Interviewer: The target is a peptidase inhibitor family I36 protein from Streptomycetaceae, and the binder is a 63-residue minibinder.

Target: MRRTLMSALTACFAAALTLGGPAAGGASALPSGTAACPSGYLCVWDQINYQGNMYKFSGSNSSWAAWAINNHDSSWYNHGTSGLNACVWQYEGYLGSVKVIRAGTSSPSDSGHAHLGSSNSWGNC

Starting design: QKKFRKFQKKIFKTLKKNYKEFKTAEEFLEYLKEEAKKNGVDAEDYEEDFDIMVKSWERLRKQ

Computed backbone of the complex, before any changes:
């Protein structure tokens, strides 16, 4: 019970005036399910609507073969800090069809790209 | 279709190992058409996917 205000407030930020403001999502247009994705990362979930297991990538990866997300991607969020697109590729080595996720945007589902992701890169897709 | 997916996987394996054997996109496209015929794949049914394959070859050539 004593931690209810602390968990609702996220005490690391500034003003009490903004209790229902920035931390509570007053200015945010992003779905709440994306909150688990740290700044600087592309995040990818194995279920739609940012559900299930989340995997995060700060760099480019030519192969997802080492991770269970390989060919199981279902929702995406580009929380990168460079303004670059995140590119999720159908095949290893940045080949095949590409899903492009613009900086600061998320995709809760995509029937044309779901379960194809095998590599990721940043920038020009 | 399962037949196309098998063909597609075969082509991407060829790209990873042997993309340098093709000097132009046109040469690679002709190879795709010939291999599609050998594997019972009708190229007219998969024009977008063939375009993606050619674009993948071009990307490998530029790296």
């Amino acid at each position: 019970m004593r931690r209810t205000l602390m968990s609702a407030l996220t005490a690391c930020f500034a003003a009490a005036l903004t209790l229902g403001g920035p931390a509570a999502g007053g200015a945010s247009a992003l779905p709440s399910g994306t909150a688990a994705c740290p700044s600087g990362y592309l995040c990818v979930w194995d279920q739609i609507n940012y559900q299930g297991n989340m995997y995060k990538f700060s760099g480019s990866n030519s192969s997802w073969a080492a991770w269970a997300i390989n060919n199981h991607d279902s929702s995406w969020y580009n929380h990168g800090t460079s303004g670059l697109n995140a590119c999720v590729w159908q095949y290893e080595g940045y080949l095949g069809s590409v899903k492009v996720i613009r900086a600061g945007t998320s995709s809760p589902s995509d029937s044309g790209h779901a379960h194809l992701g095998s590599s990721n890169s940043w920038g020009n897709c | 279709q399962k037949k196309f997916r098998k063909f597609q996987k075969k082509i991407f394996k060829t790209l990873k190992k042997n993309y340098k054997e093709f000097k132009t996109a046109e040469e690679f496209l002709e190879y795709l058409k010939e291999e599609a015929k050998k594997n019972g794949v009708d190229a007219e049914d998969y024009e977008e996917d063939f375009d993606i394959m050619v674009k993948s070859w071009e990307r490998l050539r530029k790296q």

How does the binder sit?

Designer: Every structure and outcome here is computed, not measured in a lab. Helices 1 and 3 lie against a mostly loop surface. From helix 1, Gln8 hydrogen-bonds to and rests on target Tyr91, Phe12 touches target Tyr91, Leu95 and Gly96, and Lys16 forms a salt bridge with target Glu92. From helix 3, Ile52 meets target Gly96 and Ser97, while Ser56 and Leu60 touch target Leu95. Ser56 and Arg59 hydrogen-bond to the target backbone at Gly96 and Tyr94 respectively, and Arg59 leans on target Trp89.

Interviewer: Does Gln8Glu/Phe12Tyr improve binding?

Designer: Yes, an improvement is predicted, and this becomes the working design. Glu8 keeps the contacts with target Tyr91 and adds a hydrogen bond to target Gln90, plausibly because carboxylate is a good acceptor. Tyr12 covers the same patch as phenylalanine. Either swap could be responsible.

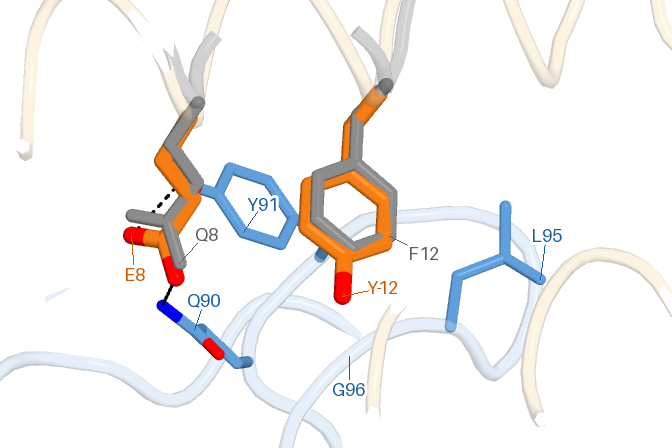
Gln8Glu/Phe12Tyr, with old side chains gray, new ones orange, and target Gln90, Tyr91, Leu95 and Gly96 blue. These views use one predicted model apiece and draw its polar contacts as dashes; some don't hold up in repeat predictions, and the text doesn't count them.

Interviewer: Is binding gained or reduced with Glu8Asp/Asp49Glu/Ile52Leu?

Designer: Greatly reduced, in the prediction, with no reliable placement on the target. The shorter Asp8 may not reach target Gln90 and Tyr91, but the swaps cannot be separated here.

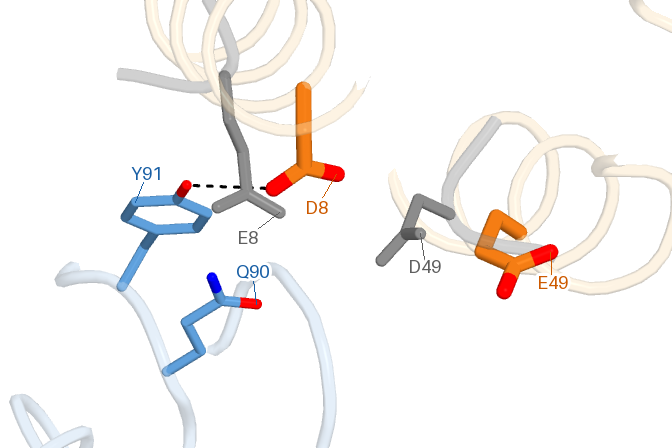
Glu8Asp and Asp49Glu, with target Gln90 and Tyr91.

Interviewer: Would the Lys16Tyr/Ser56Asp/Arg61Met variant lose grip?

Designer: No, its modelled grip stays about the same, so the working design stands. Tyr16 trades the salt bridge for packing against target Glu92 and Gly93, Asp56 keeps serine's contacts, and position 61 stays off the interface. Contacts from Ile52 to target Gly96 and Arg59 to target Trp89 disappear.

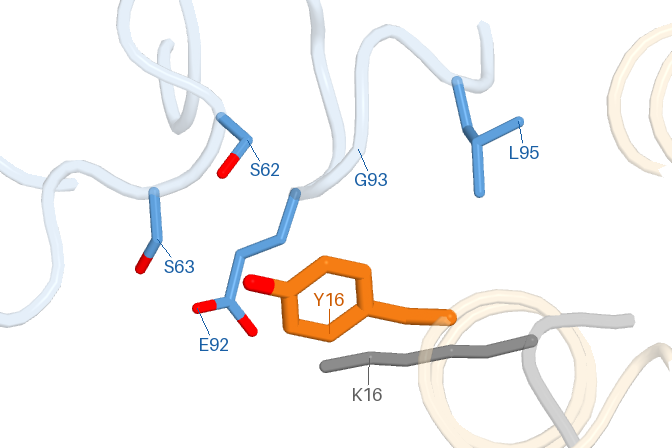
Lys16Tyr, with target Ser62, Ser63, Glu92, Gly93 and Leu95.

Interviewer: What consequence does Lys16Tyr/Ser56Asp/Arg59Lys have?

Designer: Predicted binding becomes stronger, and all three carry forward. In place of the salt bridge, Tyr16 spreads over target Ser62, Ser63, Glu92 and Gly93, hydrogen-bonding to Ser62. Asp56 and Lys59 preserve the backbone bonds, though target Trp89 is released, as are Glu8's bond to target Gln90 and Ile52's contact with target Gly96. Comparison with the previous variant suggests that gaining Lys59 or retaining Arg61 matters.

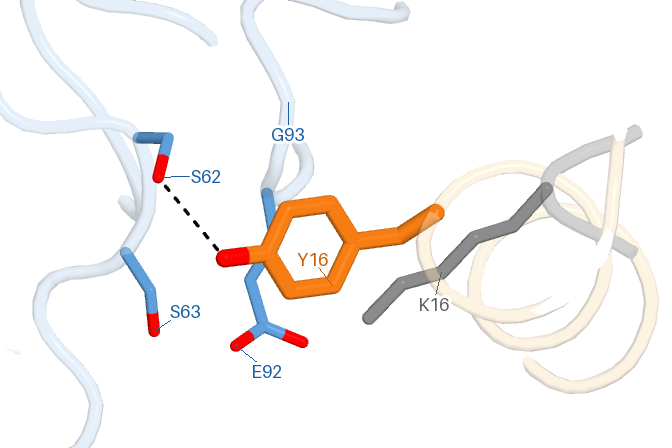
Lys16Tyr, with target Ser62, Ser63, Glu92 and Gly93.

Interviewer: What would you expect from Glu8Trp/Tyr12Val/Leu15Tyr?

Designer: Expect much weaker binding; no convincing complex emerges. Valine probably cannot cover target Tyr91, Leu95 and Gly96 as Tyr12 does, while the bigger rings at 8 and 15 may crowd target Tyr91 and Leu95, which Glu8 and Leu15 touch.

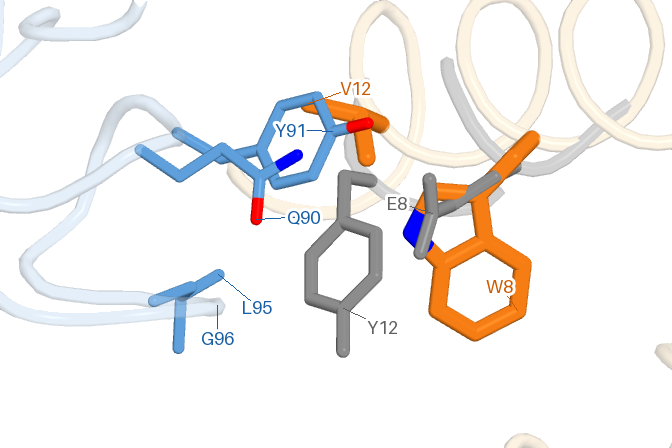
Glu8Trp and Tyr12Val laid onto the earlier pose, with target Gln90, Tyr91, Leu95 and Gly96.

Interviewer: Is Lys59Met an improvement?

Designer: No, a large predicted regression. Methionine has a similar length but no amine to donate a hydrogen bond, and the link to target Tyr94's backbone goes. Asp56 also loses its bond to target Gly96, suggesting that these neighboring bonds support each other.

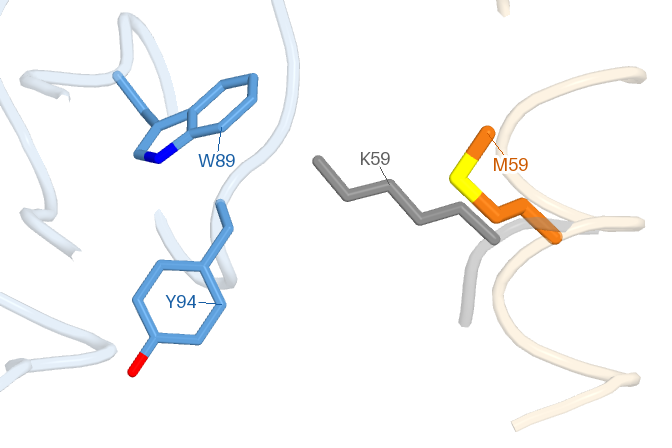
Lys59Met, with target Trp89 and Tyr94.

Interviewer: Does Asp56His increase or reduce binding?

Designer: It sharply reduces computed binding, leaving the binder's position uncertain. Asp56 fits against target Leu95 and bonds to the Gly96 backbone, and a ring is probably too bulky for that close approach.

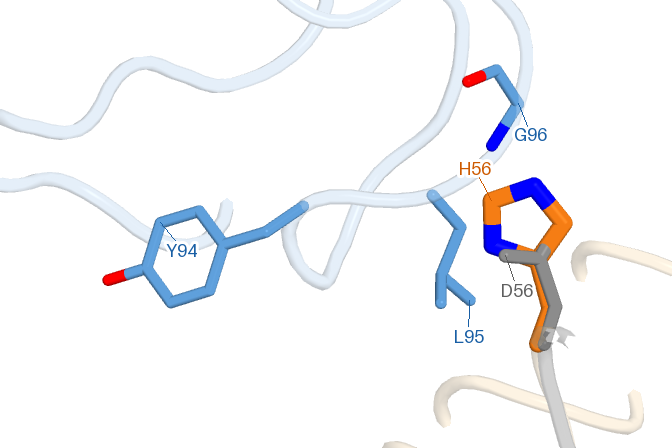
Asp56His laid onto the earlier pose, with target Tyr94, Leu95 and Gly96.

Interviewer: Would Glu8Lys/Leu15Met loosen the grip?

Designer: No, the predicted grip is about the same, and neither swap is kept. Lys8 rests on target Tyr91 without the hydrogen bond, and Met15 only grazes target Leu95. Both backbone bonds and Tyr12's contact with target Gly96 vanish, while Lys59 gains contact with target Leu95. The contacts don't explain why those losses cost so little.

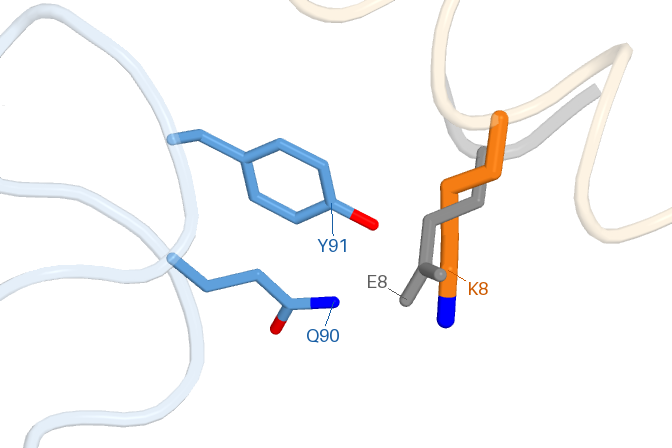
Glu8Lys, with target Gln90 and Tyr91.

Interviewer: What does Ile52Leu alone do to binding?

Designer: Modelled binding strengthens, and Leu52 joins the working design. Ile52 has no stable contact by this stage, whereas leucine reaches target Gly96, although Tyr16 leaves target Ser63. Branching farther from the helix may help it meet the backbone that glycine leaves exposed. The earlier setback involving this swap therefore probably reflects its companions or the different background.

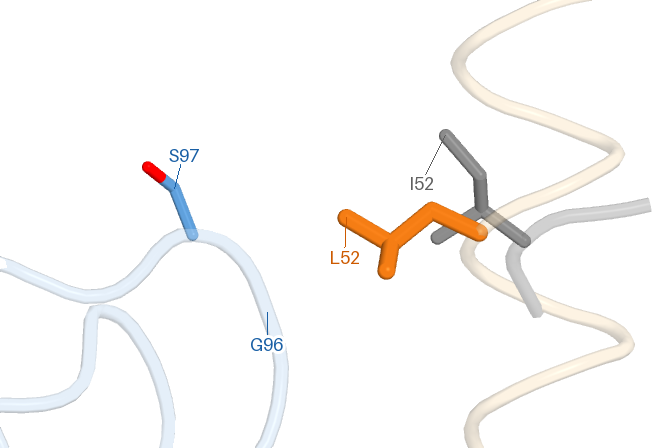
Ile52Leu, with target Gly96 and Ser97.

Interviewer: What should we expect with Glu8Gln/Tyr12Leu/Tyr16Gln?

Designer: Expect far weaker binding, with no dependable docking. The rings covering target Tyr91, Glu92, Gly93, Leu95 and Gly96 are both removed, along with Glu8's charge. Lost aromatic surface is a plausible cause.

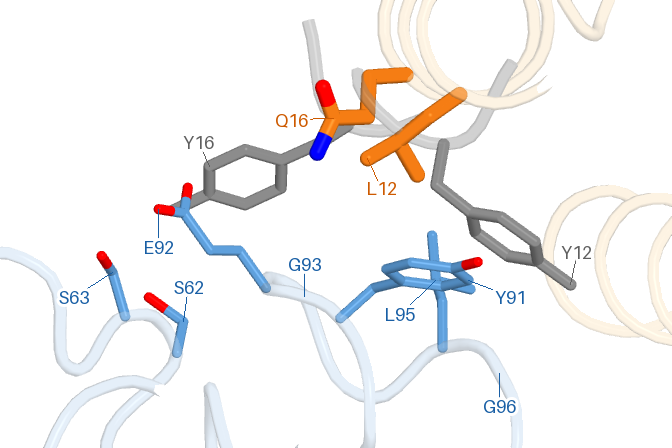
Tyr12Leu and Tyr16Gln, with target residues including Tyr91, Glu92, Gly93 and Leu95.

Interviewer: Does Tyr16Lys/Asp56Ser/Lys59Arg represent an improvement?

Designer: No, a steep regression is predicted. These starting residues recover their original contacts, including the salt bridge to target Glu92 and packing against target Trp89. However, Tyr16's ring is gone and Leu52 leaves target Gly96, so the restored contacts seem to be worth less than the packing surrendered.

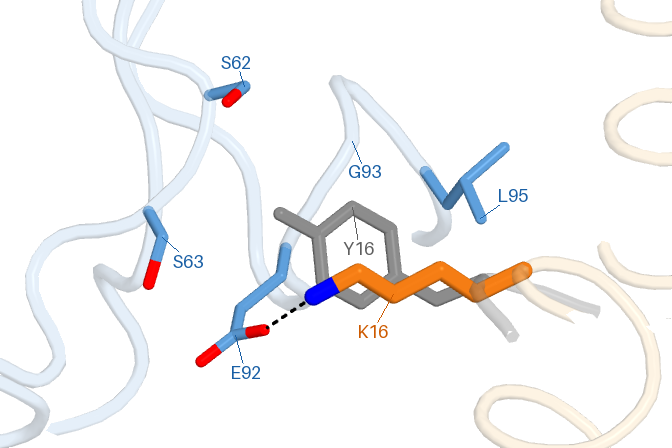
Tyr16Lys, with target Ser62, Ser63, Glu92, Gly93 and Leu95.

Interviewer: Is binding gained or reduced with Tyr12Phe/Tyr16Arg/Lys59Trp?

Designer: Predicted binding is heavily reduced, and no trustworthy arrangement appears. Phenylalanine makes the same contacts as Tyr12 in the starting design, so suspicion falls more on losing the ring over target Glu92 and Gly93, or on bulky tryptophan replacing the amine that bonds to target Tyr94.

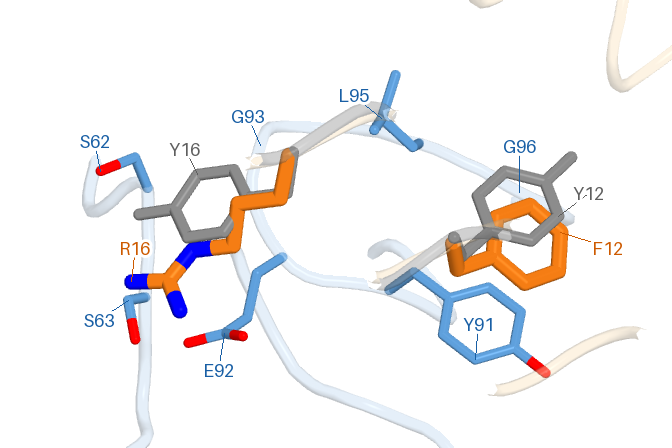
Tyr12Phe and Tyr16Arg laid onto the earlier pose, with target residues including Tyr91, Glu92 and Leu95.

Interviewer: Would the Glu30Asn/Glu44Asp/Trp57Tyr variant lose its hold?

Designer: No, its hold is predicted to tighten, and it becomes the working design. Position 30 in helix 2 and positions 44 and 57 in helix 3 make no lasting target contact before or after. An effect on the binder's own fold is possible, but the contacts offer no explanation.

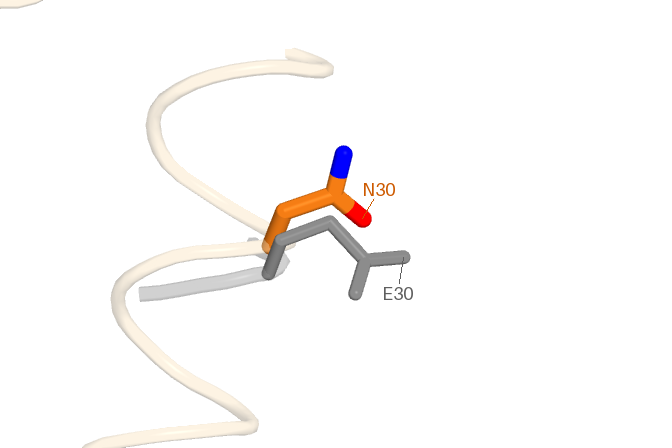
Glu30Asn, with no target residue near enough to draw.

Interviewer: What effect does Thr14Ile/Leu32Ile have?

Designer: Essentially none on computed binding, so it isn't kept. These positions, in helices 1 and 2, don't engage the target with either side chain.

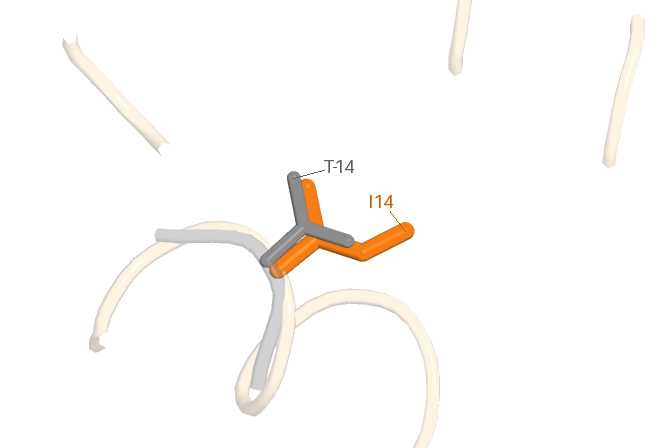
Thr14Ile, with no target residue close enough to show.

Interviewer: What would you expect if Glu8Ala/Asp56Ala were tested?

Designer: Expect much weaker binding. Alanine's side chain cannot make the hydrogen bonds to target Gln90, Tyr91 and Gly96, and the two methyl groups only brush target Tyr91 and Leu95. Tyr12 and Leu52 also leave target Gly96. New contacts from Lys9 to target Asn71 and Tyr16 to target Ser62 apparently don't compensate.

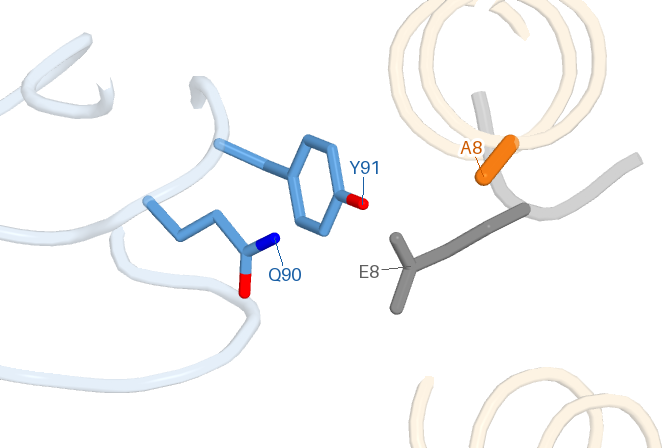
Glu8Ala, with target Gln90 and Tyr91.

Interviewer: Does Leu15Met alone improve binding?

Designer: No, it is a predicted regression. Both side chains merely skim target Leu95, but Glu8 loses its bond to target Gln90 and Leu52 leaves target Gly96, while Tyr16 gains target Ser63. Methionine may shift how the binder sits, at a cost that depends on context, given the neutral result alongside Glu8Lys.

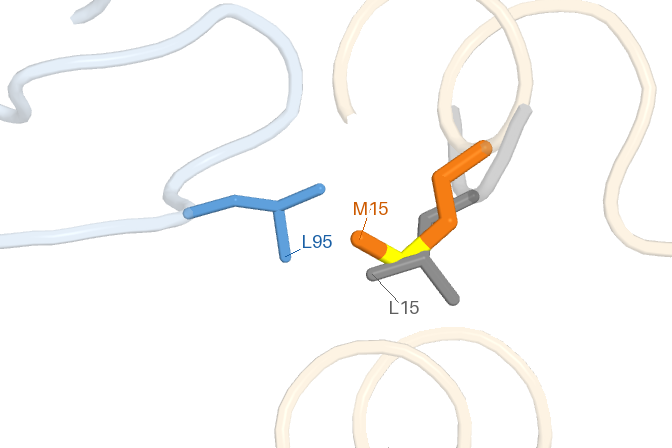
Leu15Met, with target Leu95.

Interviewer: Is binding gained or lost with Arg5Glu/Tyr16Ile/Asp56Ser?

Designer: Much is lost, according to the prediction. Glu5 gives up arginine's faint contacts with target Gln90, Tyr91 and Leu116. Ile16 reaches target Glu92 but not Gly93, and Ser56 lacks the backbone bond, though Lys59 gains packing against target Tyr94. Serine makes that bond in other variants, so the combination may be responsible.

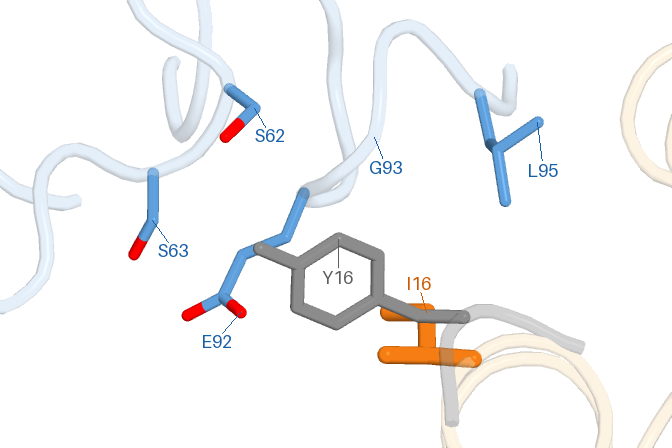
Tyr16Ile, with target Ser62, Ser63, Glu92, Gly93 and Leu95.

Interviewer: Which design comes out best?

Designer: The one carrying Gln8Glu/Phe12Tyr/Lys16Tyr/Glu30Asn/Glu44Asp/Ile52Leu/Ser56Asp/Trp57Tyr/Arg59Lys. It is predicted to bind far better than the start, with a confidently modelled interface.

Final design: QKKFRKFEKKIYKTLYKNYKEFKTAEEFLNYLKEEAKKNGVDADDYEEDFDLMVKDYEKLRKQ

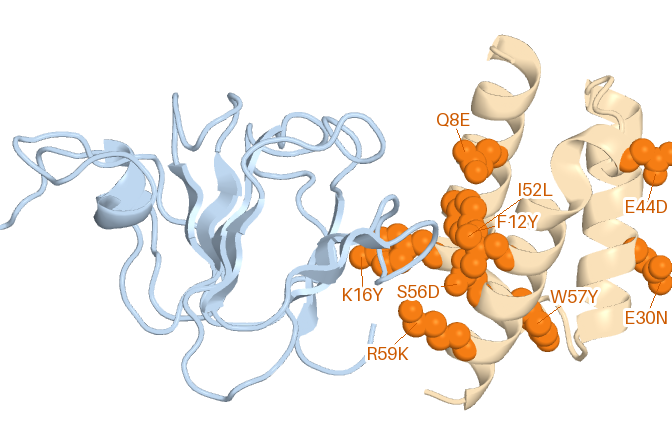
The final complex, with the target pale blue, the binder pale orange, and side chains that differ from the start as orange spheres.

Interviewer: So what does this target want from a binder?

Designer: The predictions favor close coverage of the target loop from Gln90 to Gly96. On helix 1, that means Glu8 bonding to target Gln90 and Tyr91, with Lys9 also against that ring, and aromatic side chains at 12 and 16. Tyr12 covers target Tyr91, Leu95 and Gly96, while Tyr16 covers target Glu92 and Gly93.

On helix 3, they favor leucines at 52 and 60 against target Gly96 and Leu95, a compact hydrogen-bonding aspartate at 56, and lysine at 59 to reach target Tyr94's backbone. Away from the interface, Asn30, Asp44 and Tyr57 are favored as a group.

Single swaps argue against histidine at 56, methionine at 59 and, less strongly, methionine at 15. Combined swaps also caution against shortening position 8 or removing the rings at 12 and 16.